Side-chain changes in a minibinder designed against a Ktedonobacter DUF4351 protein

The target is a DUF4351 domain-containing protein from Ktedonobacter sp., and its sequence here may cover only one domain. The site lies mainly on its C-terminal helices and the adjoining loops. The binder has 70 residues in three helices. All structures and effects on binding are computed rather than measured, and may be mistaken.

Target sequence: MFDKLLEEDERVIALMAEREERGRIKGEVRGKAELLTTIIEIRFPTLAEKAHSKLQHVKRLREFDQLARLVVTAPDENALRWVLDIW

Starting binder sequence: MSKEELRKKYEKIKKAAEAVLNDGSSSESLRKIARSVLKAIMEFESDVDDEEEILDKLIEYIVIIFAKLN

Here is the predicted structure of the unmutated complex.
């Protein structure tokens, strides 16, 4: 009886930690999307609207890391536009 | 990412590279990227069974091409 009550408290604590972690990840994704949009706006301002629209659908942190490397290395606006169109 | 989603992404990249080469207004820089991408796709398809690994390698290959053209 006592052990079962302690286990349920530990389960509630674990569920709250999982909810907090999901919220933290969602915030990190949003922050990365905003930063990347800003970098694109500085580097290729005509692509800012397309980048904003496309980045809203990207959910994985790994994809943002890949996109950041492409944005920094893109030789010109047409190369990055092509990347955004296929992403 | 599911296997179907990976295949769709892969086909989208292939079609986009082909579209660059079929568009007479494409820059020579972009056409070079597209040709390299299509060649890499054919080589990767023969060598690798894991579609997610192929996609990651293709993206990294594009980064390398971009850096060389910069």
């Amino acid at each position: 009886m006592f052990d079962k009550l302690l286990e349920e408290d530990e389960r509630v604590i674990a569920l709250m930690a999982e909810r907090e972690e999901r919220g933290r990840i969602k915030g990190e994704v949003r922050g990365k999307a905003e930063l990347l949009t800003t970098i694109i706006e500085i580097r290729f301002p005509t692509l800012a609207e397309k980048a904003h629209s496309k980045l809203q659908h990207v959910k994985r942190l790994r994809e943002f890391d890949q996109l950041a490397r492409l944005v920094v290395t893109a030789p010109d606006e047409n190369a990055l536009r092509w990347v955004l169109d296929i992403w | 990412m599911s296997k179907e989603e990976l295949r769709k992404k892969y086909e989208k990249i292939k079609k986009a590279a082909e579209a660059v080469l079929n568009d007479g207004s494409s820059s020579e820089s972009l056409r070079k990227i597209a040709r390299s991408v299509l060649k890499a796709i054919m080589e990767f398809e023969s060598d690798v069974d894991d579609e997610e690994e192929i996609l990651d390698k293709l993206i990294e290959y594009i980064v390398i091409i971009f850096a060389k053209l910069n």

At the outset, binder helix 3 runs along the target from Arg62 to Pro75, while helices 1 and 2 meet target Trp82 and helix 1 also reaches Ile86. Each step changes binder residues in the running best, initially the starting design, and is compared with it.

The first step changes Val63 to Ile and Phe66 to Val, and predicted affinity falls sharply. Both sit in helix 3, where Val63 touches target Arg69 and Leu70, and Phe66 lies against target Leu70, Thr73, Ala74, Pro75, Ala79 and Val83. The variant has no reliable binding pose. Valine is probably too short to fill the ring's largely nonpolar pocket, though the two changes are not separated.

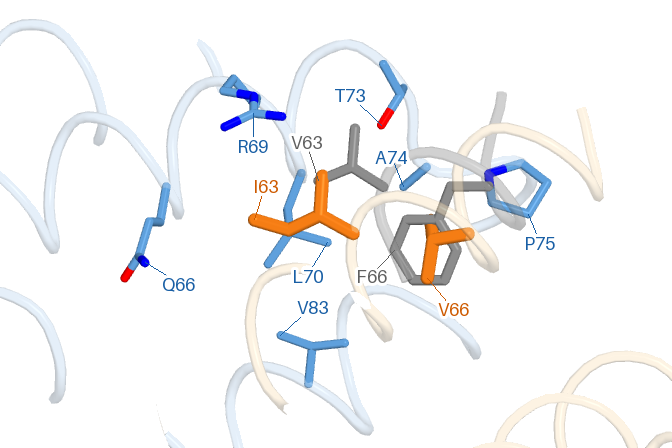
Phe66 to Val and Val63 to Ile near target Arg69, Leu70, Thr73 and Pro75, with old side chains gray, new ones orange and target residues blue. These views use one predicted model apiece and draw its polar contacts as dashes; some don't hold up in repeat predictions, and the text doesn't count them.

With Glu60 to Gln and Phe66 to Leu, the modelled interaction gets much weaker. Glutamine lacks the charge behind the salt bridge from Glu60, in helix 3, to target Arg69, and leucine lacks the broad, flat face of phenylalanine. Either loss could explain why no dependable pose emerges.

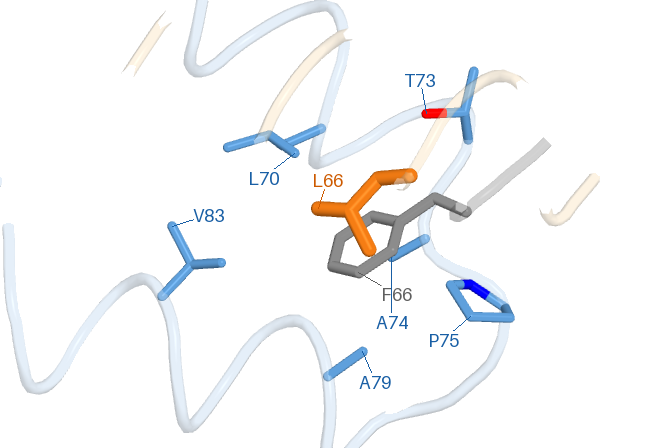
Phe66 to Leu among target Leu70, Thr73, Pro75, Ala79 and Val83.

Changing Phe66 to Val and Asn70 to Ser is predicted to destabilize the complex greatly. Asn70, the binder's C-terminal residue, hydrogen bonds to the backbone of target Thr73, which the shorter serine may not reach. The pose is again uncertain, and suspicion grows around the repeated loss of the Phe66 ring.

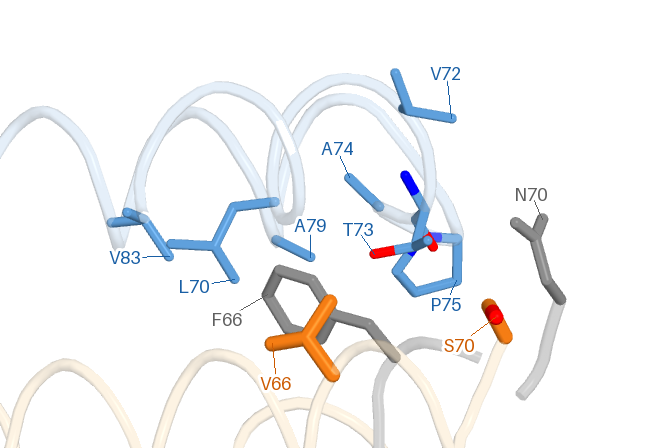
Phe66 to Val and Asn70 to Ser beside target Leu70, Val72, Thr73 and Pro75.

Next come Val63 to Gln and Leu69 to Tyr, both in helix 3, and predicted affinity falls. Gln63 still touches target Arg69 and Leu70, and Tyr69 rests on target Pro75 as the leucine does. Binder Glu52 gains a salt bridge to target Arg62, while Glu60 loses its own to Arg69. A polar amide may be a poor partner for Leu70, but the tyrosine could also be responsible.

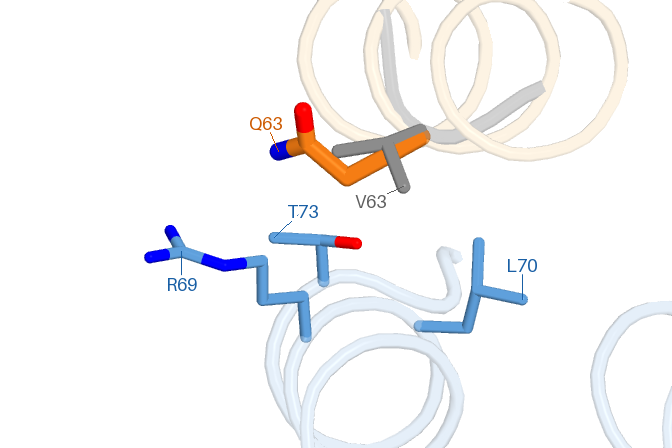
Val63 to Gln next to target Arg69, Leu70 and Thr73.

The modelled interaction weakens greatly with Ser29 to Arg and Asn70 to Asp. Ser29, in helix 2, only grazes target Asp76, and although arginine might seem a natural partner there, the variant finds no reliable pose. Aspartate lacks the amide hydrogen bond donor of asparagine and adds negative charge at the C terminus, which may suit the backbone of target Thr73 poorly. The starting design remains the running best.

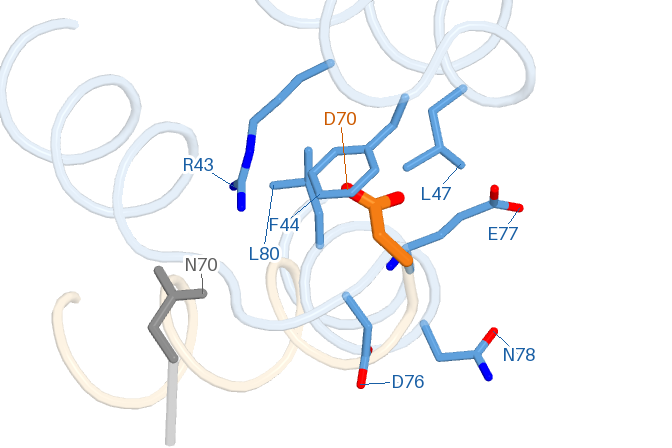
Asn70 to Asp, with the variant laid onto the earlier design's pose and target Arg43, Phe44, Asp76, Glu77 and Asn78 drawn.

Ala34 to Val and Val63 to Ile together are predicted to stabilize the complex substantially. Ala34, in helix 2, makes no lasting contact, whereas valine reaches target Trp82, even as binder Val20 and Ile33 lose touch with that ring. Ile63 keeps target Arg69 and Leu70 as partners and offers them one more carbon. Modest added nonpolar bulk plausibly tightens the fit, though neither change can be credited alone. Both are carried forward in the new running best.

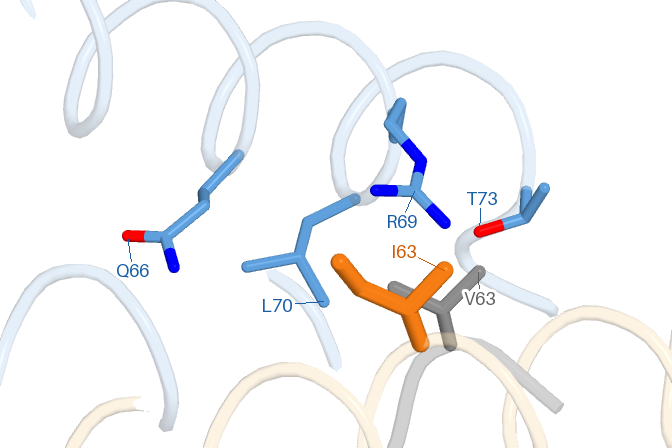
Val63 to Ile beside target Gln66, Arg69, Leu70 and Thr73.

When Val37 to Leu is paired with Phe66 to Val, predicted affinity drops steeply. In the running best, Val37 in helix 2 lies against target Trp82, where a longer side chain may not fit. The variant cannot be placed with confidence, like every earlier one lacking Phe66, so an underfilled pocket is the likelier cause.

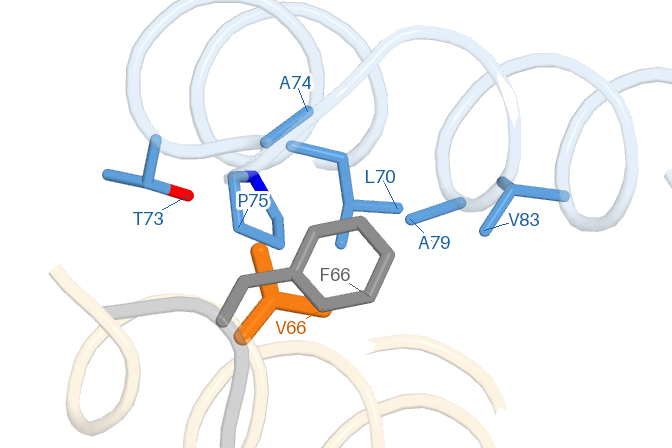
Phe66 to Val among target Leu70, Thr73, Ala74, Pro75, Ala79 and Val83.

Ser29 to His and Val34 to Leu make the modelled interaction much weaker. His29 gains contact with target Pro75 and a hydrogen bond to Asp76, and Leu34 still meets Trp82. However, binder Lys9 loses contact with target Trp87, and target Trp82 loses both its contact with Val37 and its hydrogen bond to the backbone of Ala16. The larger residues may push neighbors off the target, costing more than the new contacts return.

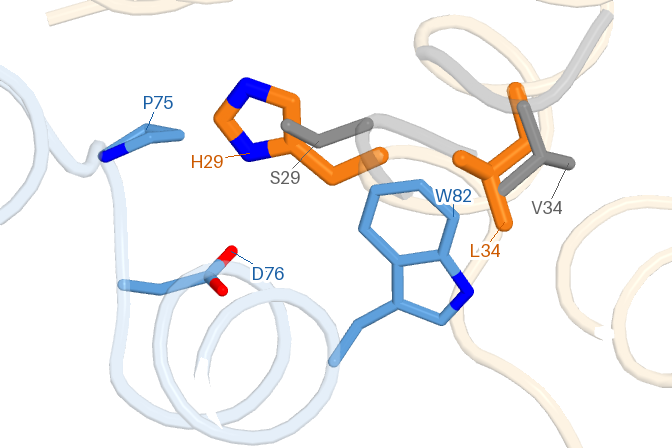
Ser29 to His and Val34 to Leu with target Pro75, Asp76 and Trp82.

A large destabilization is predicted for Ile63 to Leu with Phe66 to Leu. Both residues border target Leu70, and both stay hydrophobic, yet no trustworthy pose results. This patch seems to need particular shapes as well as nonpolar surface.

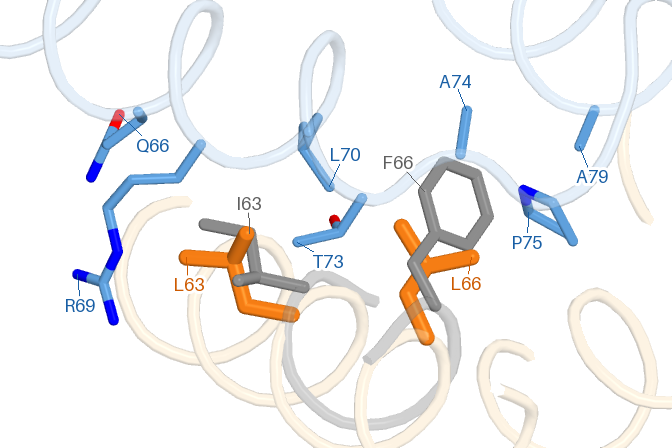
Phe66 to Leu and Ile63 to Leu near target Arg69, Leu70, Thr73 and Pro75.

Predicted affinity falls a long way with Ala17 to Gly and Ile63 to Leu. Position 17, in helix 1, only brushes target Trp82 before and after, and Leu63 retains target Arg69 and Leu70, but binder Ala16 no longer rests on Trp82. The contacts hardly explain so large a drop. Glycine may loosen the helix, or leucine's different branching may fit less closely.

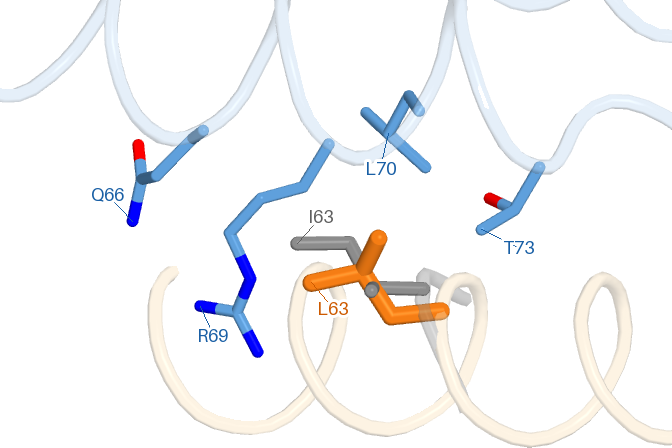
Ile63 to Leu against target Gln66, Arg69, Leu70 and Thr73.

The step combining Ala17 to Ile and Ile62 to Tyr is predicted to destabilize the complex severely. The binder adopts a different pose, in which Ile17 has no stable contact with the target. Ile62, in helix 3, lies against target Leu70, whereas tyrosine meets Val83 and hydrogen bonds to the backbone of Ala79. The added bulk may be more than the original arrangement can hold.

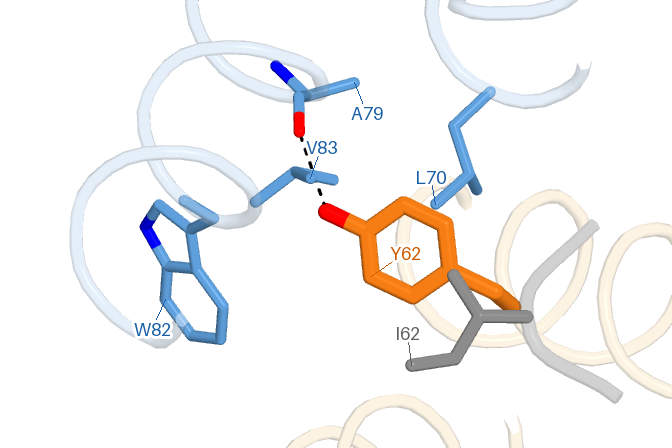
Ile62 to Tyr with target Leu70, Ala79, Trp82 and Val83.

With Lys9 to Arg and Ile13 to Trp, both in helix 1, the modelled interaction gets stronger. Arg9 trades contact with target Trp87 for a salt bridge to Glu63. Ile13 touches only target Ile86, while tryptophan spreads across Trp82, Val83, Ile86 and Trp87, a nonpolar surface well suited to a large ring.

Nearby, binder Lys12 moves away from the like charge of target Lys54 and shifts its hydrogen bond from the backbone of Asp85 to that of Ile86. Binder Ala16 gives up its hydrogen bond to Trp82 but gains contact with Ile86, and Val20 returns to Trp82. The two changes share the credit, and both enter the running best.

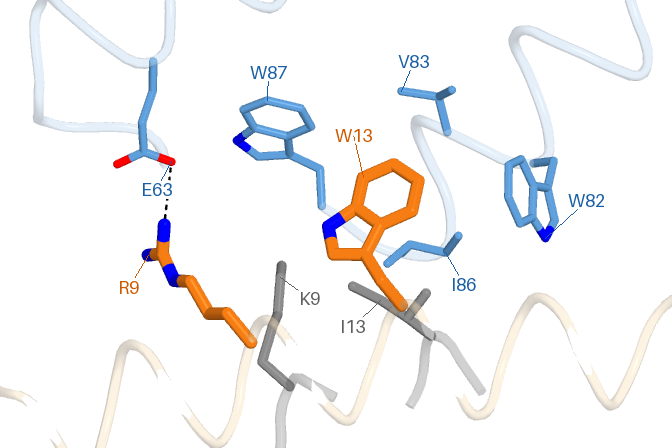
Ile13 to Trp and Lys9 to Arg with target Glu63, Trp82, Val83, Ile86 and Trp87.

Ala17 to Ser and Asp56 to Pro leave predicted affinity about the same. Ser17 hydrogen bonds to target Trp82, while proline, in helix 3, forfeits the aspartate's salt bridge to target Arg62 and hydrogen bond to Gln66. Helix 1 also resettles: Arg9 loses its salt bridge, Trp13 exchanges contact with Trp82 for a hydrogen bond to the Ile86 backbone, and Lys12 bonds to the Trp87 backbone and again nears target Lys54. Gains and losses may cancel, and neither change is kept.

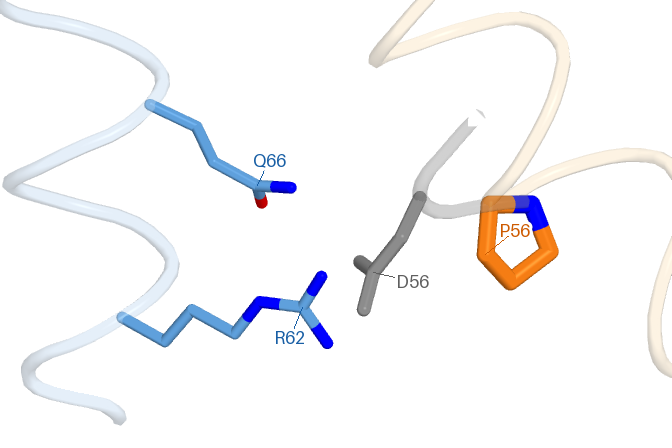
Asp56 to Pro beside target Arg62 and Gln66.

The complex is predicted to be far less stable with Val20 to Phe and Ile63 to Glu. No credible pose is found. Phenylalanine may crowd target Trp82, which Val20 touches from helix 1. Glutamate could in principle pair with target Arg69, but it also brings a charge against the nonpolar Leu70.

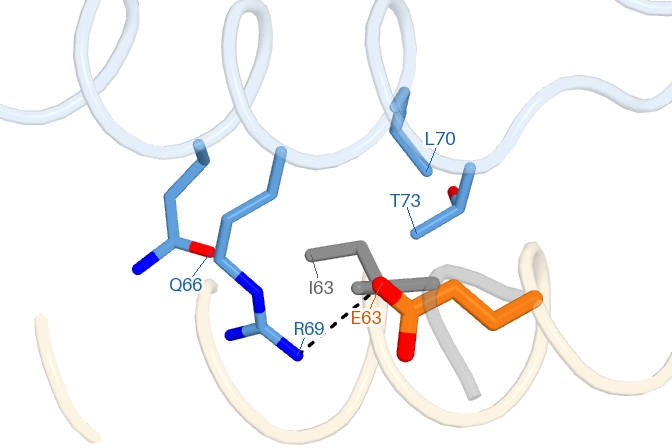
Ile63 to Glu near target Gln66, Arg69, Leu70 and Thr73.

Changing Lys12 to Ala and Ala16 to Val lowers predicted affinity markedly. Alanine loses both the lysine's contact with target Ile86 and its hydrogen bond to that residue's backbone. Val16 keeps Ile86 but leaves Trp82, and the distant binder Asn70 no longer lies against target Thr73. Helix 1 may need a long side chain at position 12, a small one at 16, or both.

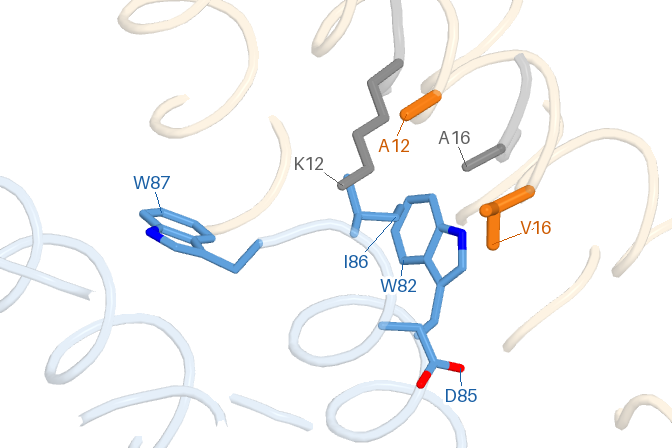
Ala16 to Val and Lys12 to Ala with target Trp82, Asp85, Ile86 and Trp87.

After Trp13 to Arg and Glu52 to Gly, the modelled interaction is much weaker. Arg13 touches target Ile86 and hydrogen bonds to its backbone, but abandons Trp82, Val83 and Trp87. Glycine removes the salt bridge from Glu52, in helix 3, to target Arg60. Binder Lys12 also loses Ile86 and Ala16 loses Trp82, although Val37 regains that ring. Reduced nonpolar coverage and the missing charge pair probably both contribute.

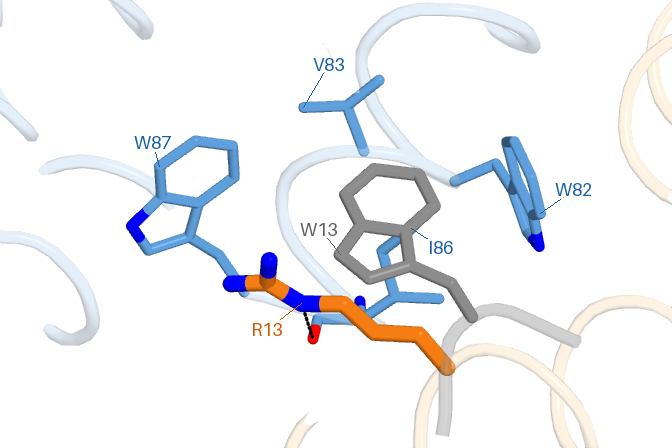
Trp13 to Arg against target Trp82, Val83, Ile86 and Trp87.

The best design overall carries Lys9 to Arg, Ile13 to Trp, Ala34 to Val and Val63 to Ile. Its interface is modelled with confidence, and its predicted affinity is far above that of the starting design.

Final binder sequence: MSKEELRKRYEKWKKAAEAVLNDGSSSESLRKIVRSVLKAIMEFESDVDDEEEILDKLIEYIIIIFAKLN

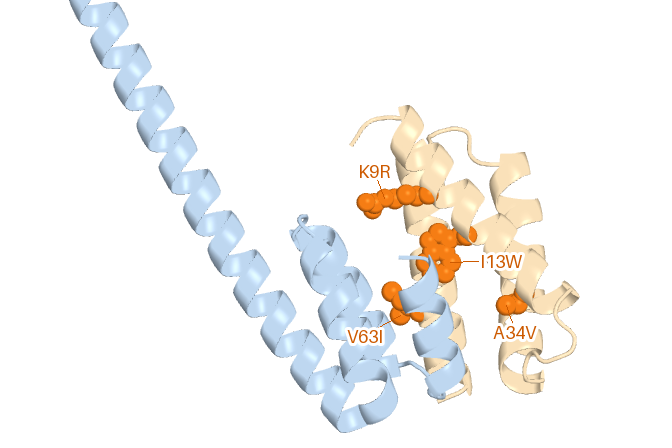
The whole final complex, with the target pale blue, the binder pale orange and side chains that differ from the start shown as orange spheres.

For this target, the predictions favor covering two neighboring nonpolar patches. On the first, binder Phe66 fills the pocket bounded by target Leu70, Thr73, Pro75, Ala79 and Val83, supported by isoleucines at binder positions 62 and 63. On the second, binder Trp13 spans target Trp82, Val83, Ile86 and Trp87, while compact side chains (Ala16, Val20 and Val34) join Leu30 around Trp82.

Around these patches, the favored design pairs binder Arg9 with target Glu63, and binder Glu52, Asp56 and Glu60 with target Arg60, Arg62 and Arg69, respectively. The Arg9 and Asp56 pairs appear the more negotiable, since one variant loses both at no clear predicted cost. Binder Lys12 and Asn70 add hydrogen bonds to the target backbone.

The predictions argue against smaller aliphatic residues at position 66, against leucine, glutamine or glutamate at 63, and against further bulk at 16, 20, 34 or 62. They also show that a new hydrogen bond need not compensate for disturbed packing. Because the changes always come in pairs, these preferences are inferences, with the best support for keeping Phe66.